# Designing a minibinder for a DUF6306 domain-containing protein

The target, a DUF6306 domain-containing protein from Pseudomonadota: MRREPYGDVELLSLLNELLEAERAGARGLSELSRRDHPPETTALLRSLARDEGRFCAMLGRHVRRLGGTPSRATGTFYDKLLAREGLAAQMTLLDRGQSAVVRLLAEMLPRLRDPELQADLEDMHDVHVANLARTAPANREADGAPARSPGR

The starting 65-residue binder: FDEWKYVYGALDESGVDPDDPEALTVQILEELQDSSKGFDPREKLDRLNEVIARVIKAWKAANAQ

Backbone model:
């Protein structure tokens, strides 16, 4: 794990990478939530989309505050999610994407030196971990969602 | 019809430049789904435009526009 702080350019690039990923998630989950699902599945997908949206706002705020320009691009996750057929395959891809965000945040946290950013990325990390648990097959079945691939 | 792009574009064109356009888009499309059950496509588009206008107006009021 690295302990040296990020340079300004590298930090802003990573924040924009996260922003692009969260934007793709917000768009993809919103789209998926509007398809025909049991009510519990719709509620879960909406909750995830709302989280992704508020993290977009948080990331954009920090990029501006730190002197950068928030990216307007959307990450490739949106296209990949909607190209999958069936909810189970889509939730597997979501799990992989959310896990990748958690790993990037865990790598970033020890190198941050800005207390406001540190607090917000810790919250983002913890919420993503909780959301991975909510989308696990056992919990998804309890919420009425179809079974999906185990583990992530 | 790409509802996300339509709404996102409307927020951008409104001149409000919110710092939370993704969150607002999620909110708008959620409200549309809940308030347009059984609507034909024309009714749904009319409702979407109503929701967008209300959210933009509320945002402007909250941000002293």
């Amino acid at each position: 794990m690295r302990r040296e702080p990020y340079g300004d350019v590298e930090l802003l690039s990573l924040l924009n990478e996260l922003l692009e990923a969260e934007r793709a998630g917000a768009r993809g989950l919103s789209e998926l939530s509007r398809r025909d699902h049991p009510p519990e599945t719709t509620a879960l997908l909406r909750s995830l989309a709302r989280d992704e949206g508020r993290f977009c706002a948080m990331l954009g705020r920090h990029v501006r505050r730190l002197g950068g320009t928030p990216s307007r691009a959307t990450g490739t996750f949106y296209d990949k999610l909607l190209a999958r057929e069936g909810l189970a395959a889509q939730m597997t891809l979501l799990d992989r994407g959310q896990s990748a965000v958690v790993r990037l945040l865990a790598e970033m946290l020890p190198r941050l030196r800005d207390p406001e950013l540190q607090a917000d990325l810790e919250d983002m990390h913890d919420v993503h971990v909780a959301n991975l648990a909510r989308t696990a097959p056992a919990n998804r079945e309890a919420d009425g969602a179809p079974a999906r691939s185990p583990g992530r | 019809f790409d509802e996300w792009k339509y709404v996102y574009g409307a927020l951008d064109e409104s001149g409000v430049d919110p710092d939370d356009p993704e969150a607002l888009t999620v909110q708008i499309l959620e409200e549309l789904q809940d308030s347009s059950k059984g609507f034909d496509p024309r009714e749904k588009l009319d409702r979407l435009n109503e929701v967008i206008a209300r959210v933009i107006k509320a945002w402007k009021a909250a941000n002293a526009q």

The site is largely helical, with arginines surrounding small residues such as the target's Ala26, Ala49 and Gly53. The binder meets it with its first two helices. Nothing here is measured: structures and effects on binding all come from computation.

Mutations always belong to the binder, and numbered arginines to the target. Each trial modifies the reference, the best design so far.

## The central helix and its neighbors

Problem 1: What does Ala23Leu/Leu29Ile do to the starting design?

Solution: Predicted affinity falls sharply. The binder's Ala23 rests against target Gly53, and leucine also reaches Arg50 and Arg54, while position 29 stays against Arg34. Contacts expand, so they do not explain the loss.

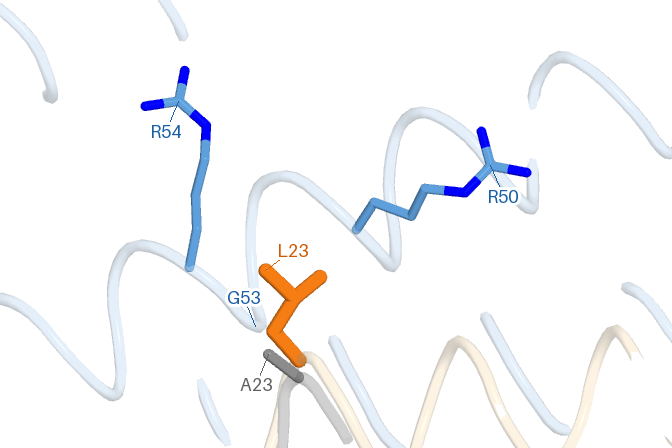
Ala23Leu, with the old side chain gray, the new one orange, and target Arg50, Gly53 and Arg54 blue. The close-ups each come from a single predicted structure, whose polar contacts are dashed; only those that persist from model to model count as bonds in the text.

Problem 2: How does Glu22Asp/Glu31Lys fare?

Solution: It is predicted to bind far worse, with no reliable placement. The binder's Glu22 had paired with Arg23, while Glu31 had no lasting contact. Shorter reach or added positive charge could be responsible.

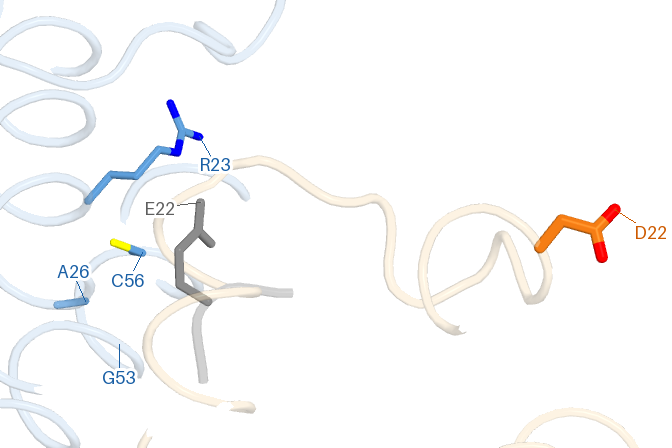
Glu22Asp overlaid on the earlier pose, near target Arg23 and Cys56.

Problem 3: What follows from Glu3Tyr/Gln33His?

Solution: Predicted affinity is lower. Tyrosine gives up the salt bridge to Arg34. Histidine still lies against Arg34 but lacks glutamine's hydrogen bonds to that residue's backbone and to Arg46. Either loss may matter.

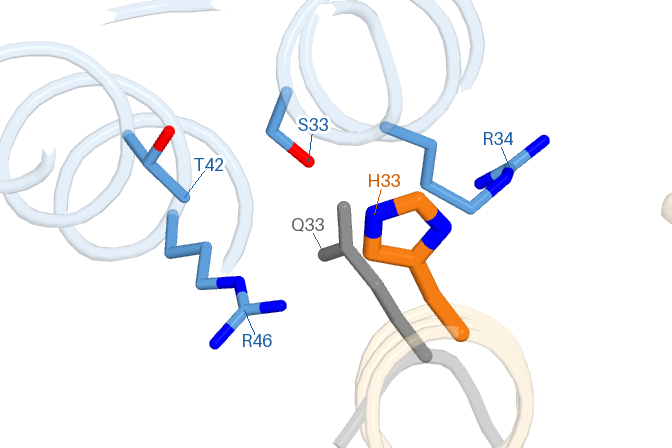
Gln33His beside target Ser33, Arg34 and Arg46.

Problem 4: And Val26His/Glu30Trp?

Solution: This pair is expected to reduce affinity greatly, and no dependable complex emerges. The binder's Val26 had nestled against target Ala49 and Arg50, and Glu30 had paired with Arg50. Two rings may crowd this patch while removing a useful charge.

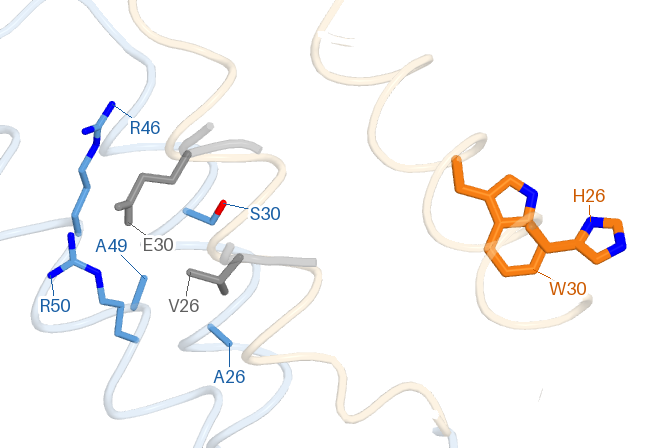
Val26His/Glu30Trp overlaid on the earlier pose, near target Arg46, Ala49 and Arg50.

## Around the target's Arg34

Problem 5: Where does Gln33His/Val51Ile lead?

Solution: Predicted affinity is much lower, and the binder's placement is uncertain. Losing glutamine's hydrogen bonds may contribute. Position 51, in the binder's third helix, had no stable target contact, so any effect there is probably indirect.

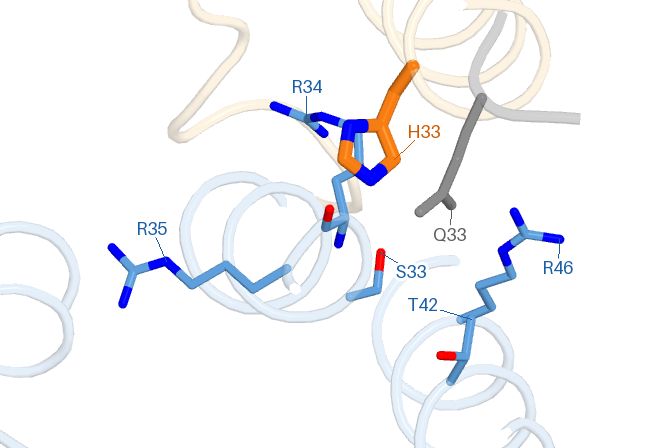
Gln33His overlaid on the earlier pose, near target Arg34 and Arg46.

Problem 6: What about Glu3Arg/Tyr8Ile?

Solution: Predicted affinity falls steeply, leaving no trustworthy pose. An acid paired with Arg34 becomes a positive residue, which plausibly repels it. The binder's Tyr8 had only grazed Arg23, but its replacement may also count.

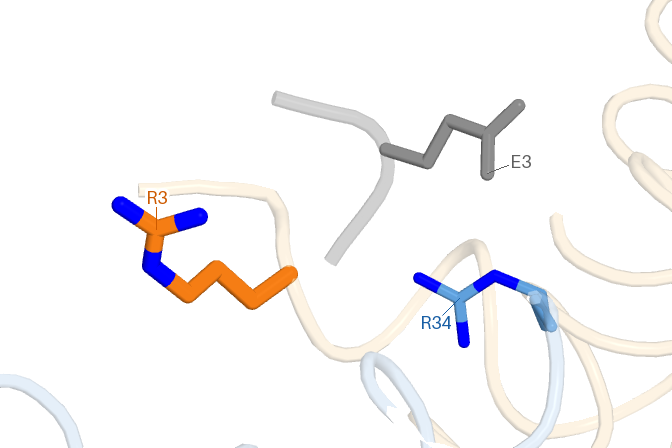
Glu3Arg overlaid on the earlier pose, beside target Arg34.

Problem 7: How does Glu3Arg/Asp19Asn compare with the reference?

Solution: It is predicted to bind much worse, again without a settled position. The charge reversal now accompanies the loss of an acid that brushed target Ala57. Both probably weaken attraction to this positive surface.

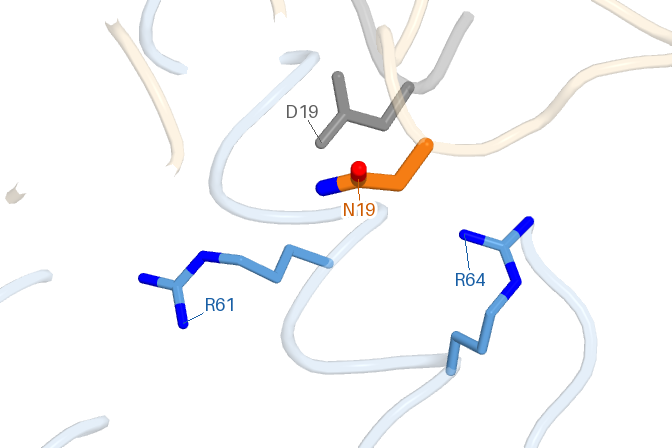
Asp19Asn near target Arg61 and Arg64.

Problem 8: What happens with Glu3Lys/Leu29Ile?

Solution: Predicted affinity is far lower, with the pose unresolved. Both original residues touched Arg34. Lysine may repel it, and isoleucine, which branches close to the backbone, may suit the helix less well than leucine.

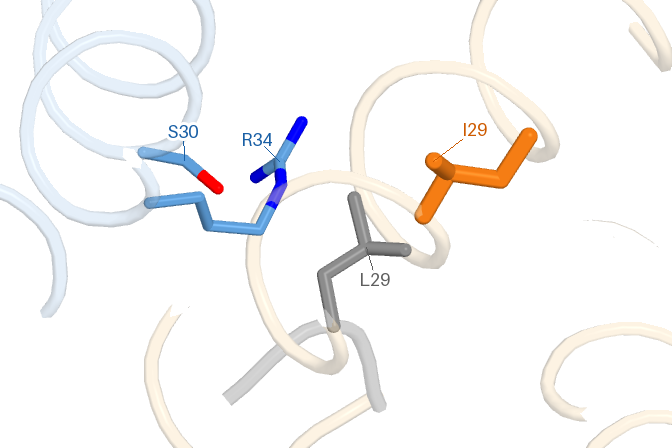
Leu29Ile overlaid on the earlier pose, near target Ser30 and Arg34.

## The target's helix from Arg23 to Ser30

Problem 9: What should we expect from Trp4Gln/Val26Leu?

Solution: The pair is expected to reduce affinity severely, and yields no credible pose. The binder's Trp4 had covered target Ala26, Arg27 and Ser30, which glutamine probably cannot match. Leucine may also overfill valine's space.

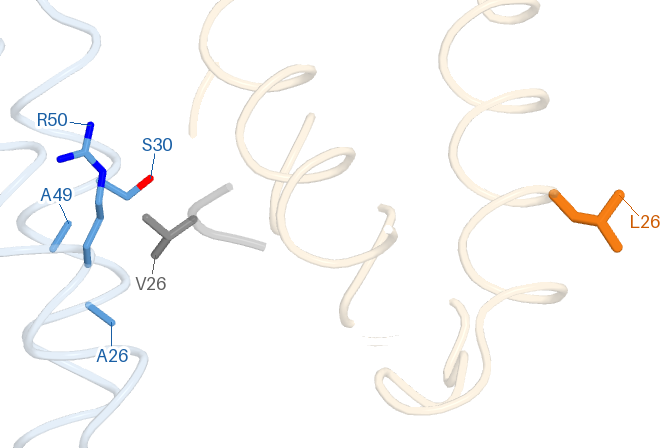
Val26Leu overlaid on the earlier pose, among target Ala26, Ser30, Ala49 and Arg50.

Problem 10: What does Glu3Tyr/Glu22Asp bring?

Solution: Predicted affinity rises, and this becomes the reference. Aspartate keeps the Arg23 salt bridge and the contact with target Cys56, while tyrosine only skims Arg34. The binder's Tyr8 settles against Arg72, and its Gln33 shifts a hydrogen bond from the backbone of Arg34 to that of target Ser33. Each mutation appeared earlier in a losing pair, so context seems to matter.

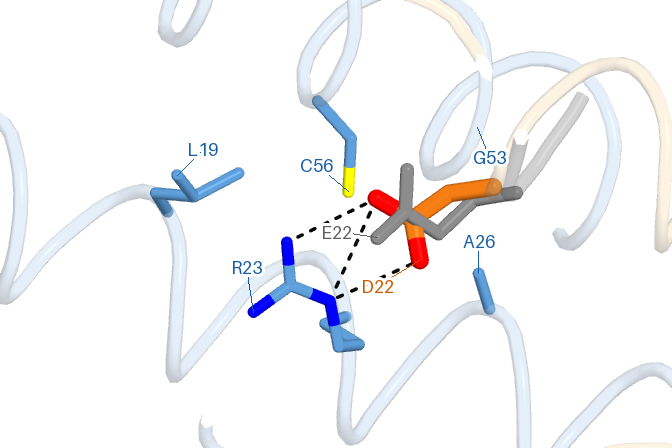
Glu22Asp beside target Leu19, Arg23 and Cys56.

## From the target's Cys56 to Arg72

Problem 11: How does Tyr8His/Asp20Ser fare?

Solution: Predicted affinity is about the same, so the reference stays. Histidine loses tyrosine's hydrogen bond to Arg23 and its contact with Arg72. Position 20 moves from target Ala57 to Cys56, and the binder's Asp19 gains contact with Arg64, perhaps compensating.

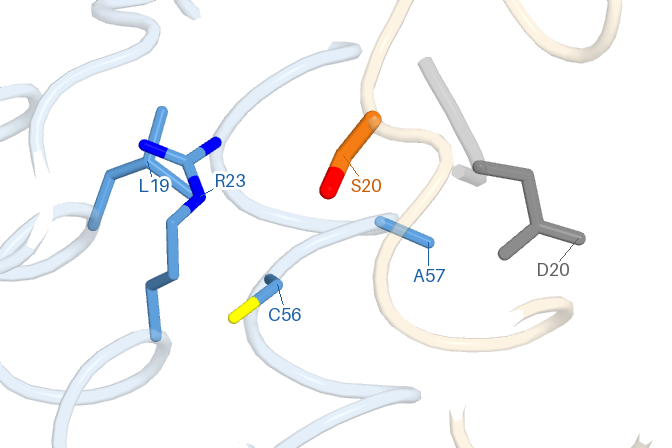
Asp20Ser near target Arg23, Cys56 and Ala57.

Problem 12: What comes of Pro21His/Gln33His?

Solution: The pair is expected to enhance affinity, and both mutations are carried forward. The binder's His21 hydrogen-bonds to Arg72, which proline's side chain cannot do, while His33 keeps only its contact with Arg34. Elsewhere, its Asp17 and Asp20 gain salt bridges to Arg61, and Val26 reaches target Ala26. These gains may outweigh glutamine's lost hydrogen bonds.

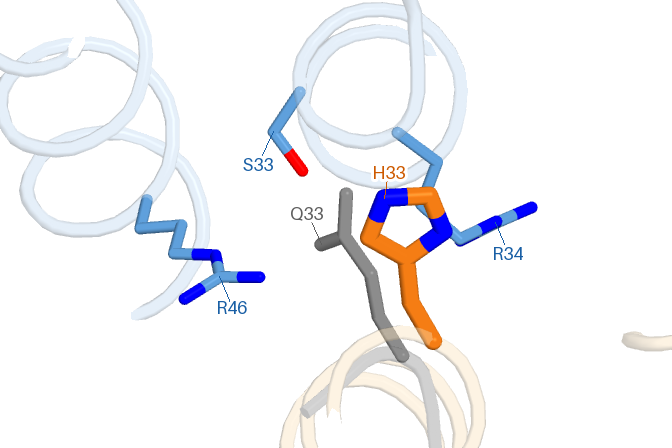
Gln33His beside target Ser33, Arg34 and Arg46.

Problem 13: And Asp19Asn/Leu29Thr?

Solution: Predicted affinity falls. Asparagine hydrogen-bonds to the backbone of target Gly60 but loses the Arg64 salt bridge, which the binder's Asp17 takes up. Threonine touches target Ser30 as well as Arg34. The binder's Asp2, Trp4 and Tyr8 each give up contact, suggesting a cost along the first helix.

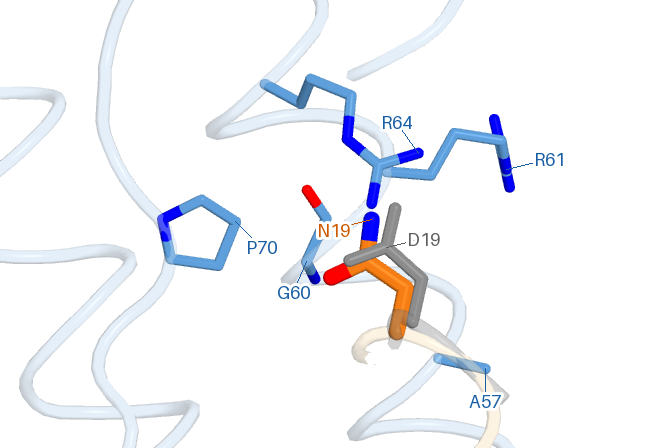
Asp19Asn near target Gly60, Arg61 and Arg64.

## Along the binder's second helix

Problem 14: What is the effect of Pro18Ile/Glu30Val?

Solution: The variant is predicted to bind worse. Isoleucine leans on Arg72, but valine cannot keep glutamate's salt bridges to Arg46 and Arg50, and the binder's Leu29 leaves Arg34. Both new residues branch near the backbone, which may also unsettle the helix.

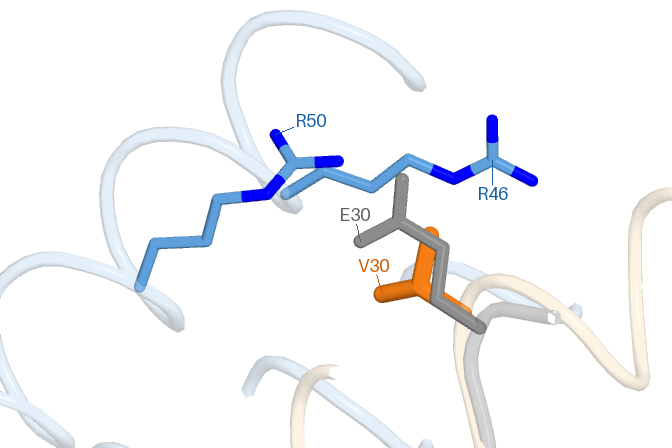
Glu30Val beside target Arg46 and Arg50.

Problem 15: Where does Ala23Leu/Leu29Met lead?

Solution: Predicted affinity is essentially unchanged, and neither mutation is kept. Leucine again spans target Arg50, Gly53 and Arg54, methionine retains Arg34, and the binder's Tyr8 loses its contacts. Leucine at position 23 is thus tolerable here, unlike the combination tested in the first trial.

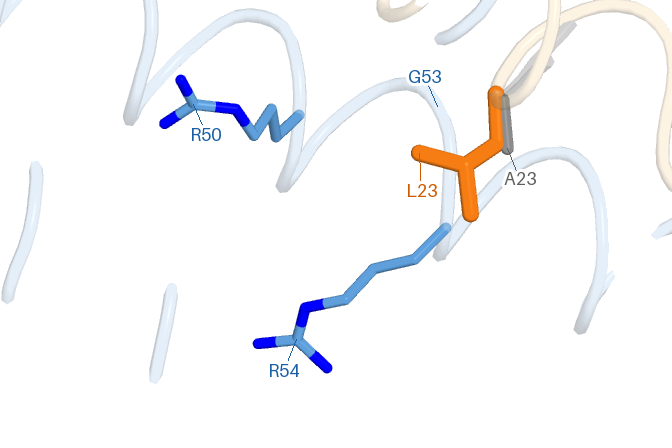
Ala23Leu against target Arg50, Gly53 and Arg54.

Problem 16: What happens with Asp19Glu/Glu30Lys?

Solution: Predicted affinity holds roughly level, and the reference stands. Glutamate keeps the Arg64 salt bridge and adds packing there, while lysine puts a like charge beside Arg46. Either the effects offset each other, or the salt bridges from position 30 matter less than they appear to.

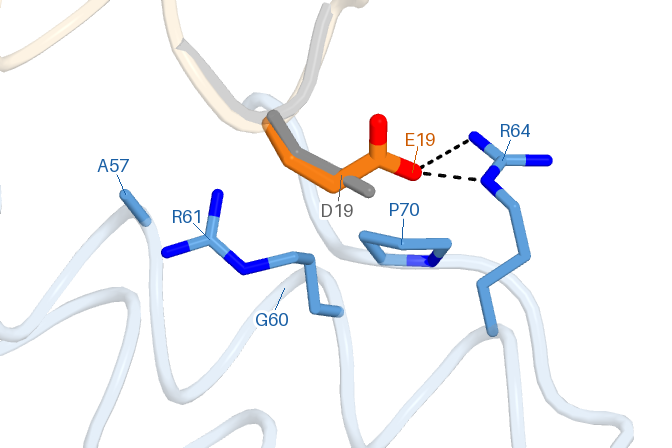
Asp19Glu near target Gly60, Arg61 and Arg64.

Problem 17: How does Asp22Gln/Asp34Glu compare?

Solution: Predicted affinity is far lower. Glutamate preserves the Arg46 salt bridge, but neutral glutamine loses the one to Arg23. The binder's Tyr8 and Asp17 also lose partners. The missing charge at position 22 is the likelier cause, though the trial does not isolate it.

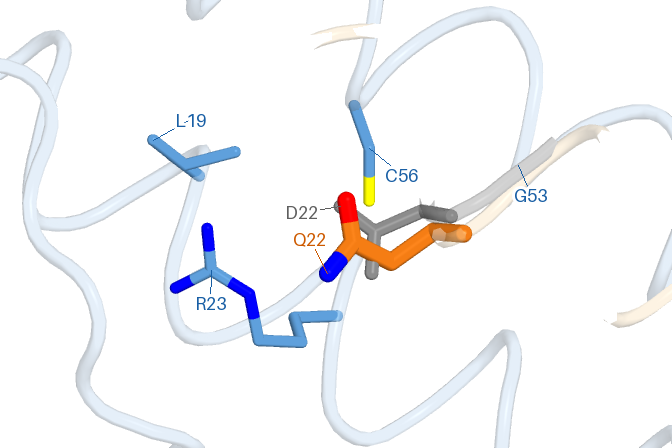
Asp22Gln beside target Arg23 and Cys56.

Problem 18: What follows from Tyr8Phe/Val26Met?

Solution: It is predicted to bind much worse. Phenylalanine lacks the hydroxyl for hydrogen bonding to Arg23, and methionine trades Arg50 for target Ser30. The distant salt bridges to Arg61 also vanish, suggesting that the binder shifts.

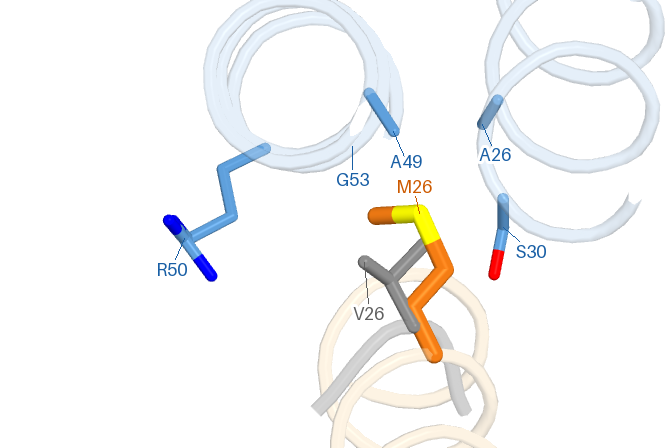
Val26Met among target Ala26, Ser30, Ala49 and Arg50.

## The whole interface

The best design comes from trial 12 and carries Glu3Tyr/Pro21His/Glu22Asp/Gln33His. Its predicted affinity is far higher than the starting design's, and its interface is modelled with confidence.

Its sequence: FDYWKYVYGALDESGVDPDDHDALTVQILEELHDSSKGFDPREKLDRLNEVIARVIKAWKAANAQ

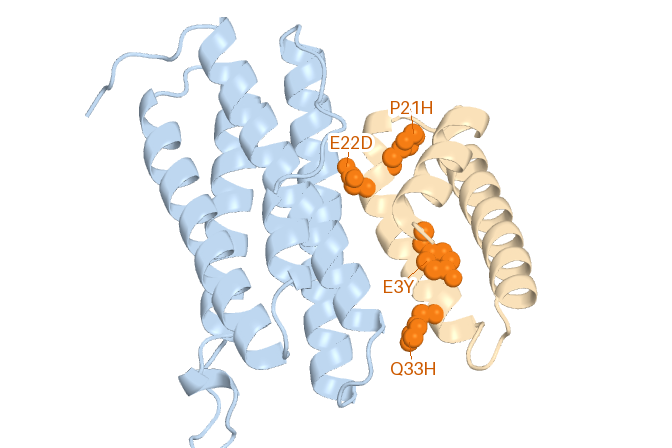
The final complex, with the target pale blue, the binder pale orange and the mutated side chains as orange spheres.

The predictions favor a binder that lines this arginine-rich surface with acids: Asp22 facing Arg23, Asp17 and Asp20 facing Arg61, and Asp19 facing Arg64. The binder's Asp2, Glu30 and Asp34 add further salt bridges, although the charges at positions 20 and 30 can be replaced in some combinations.

For packing, they favor keeping the binder's broad Trp4, compact Val26, and leucine or methionine at position 29. Its His21 and Tyr8 offer hydrogen bonds to Arg72 and Arg23, respectively.

They disfavor variants with a positive residue at binder position 3, a neutral one at 19 or 22, or a larger one at 26. Because every trial pairs two mutations, these preferences remain inferences.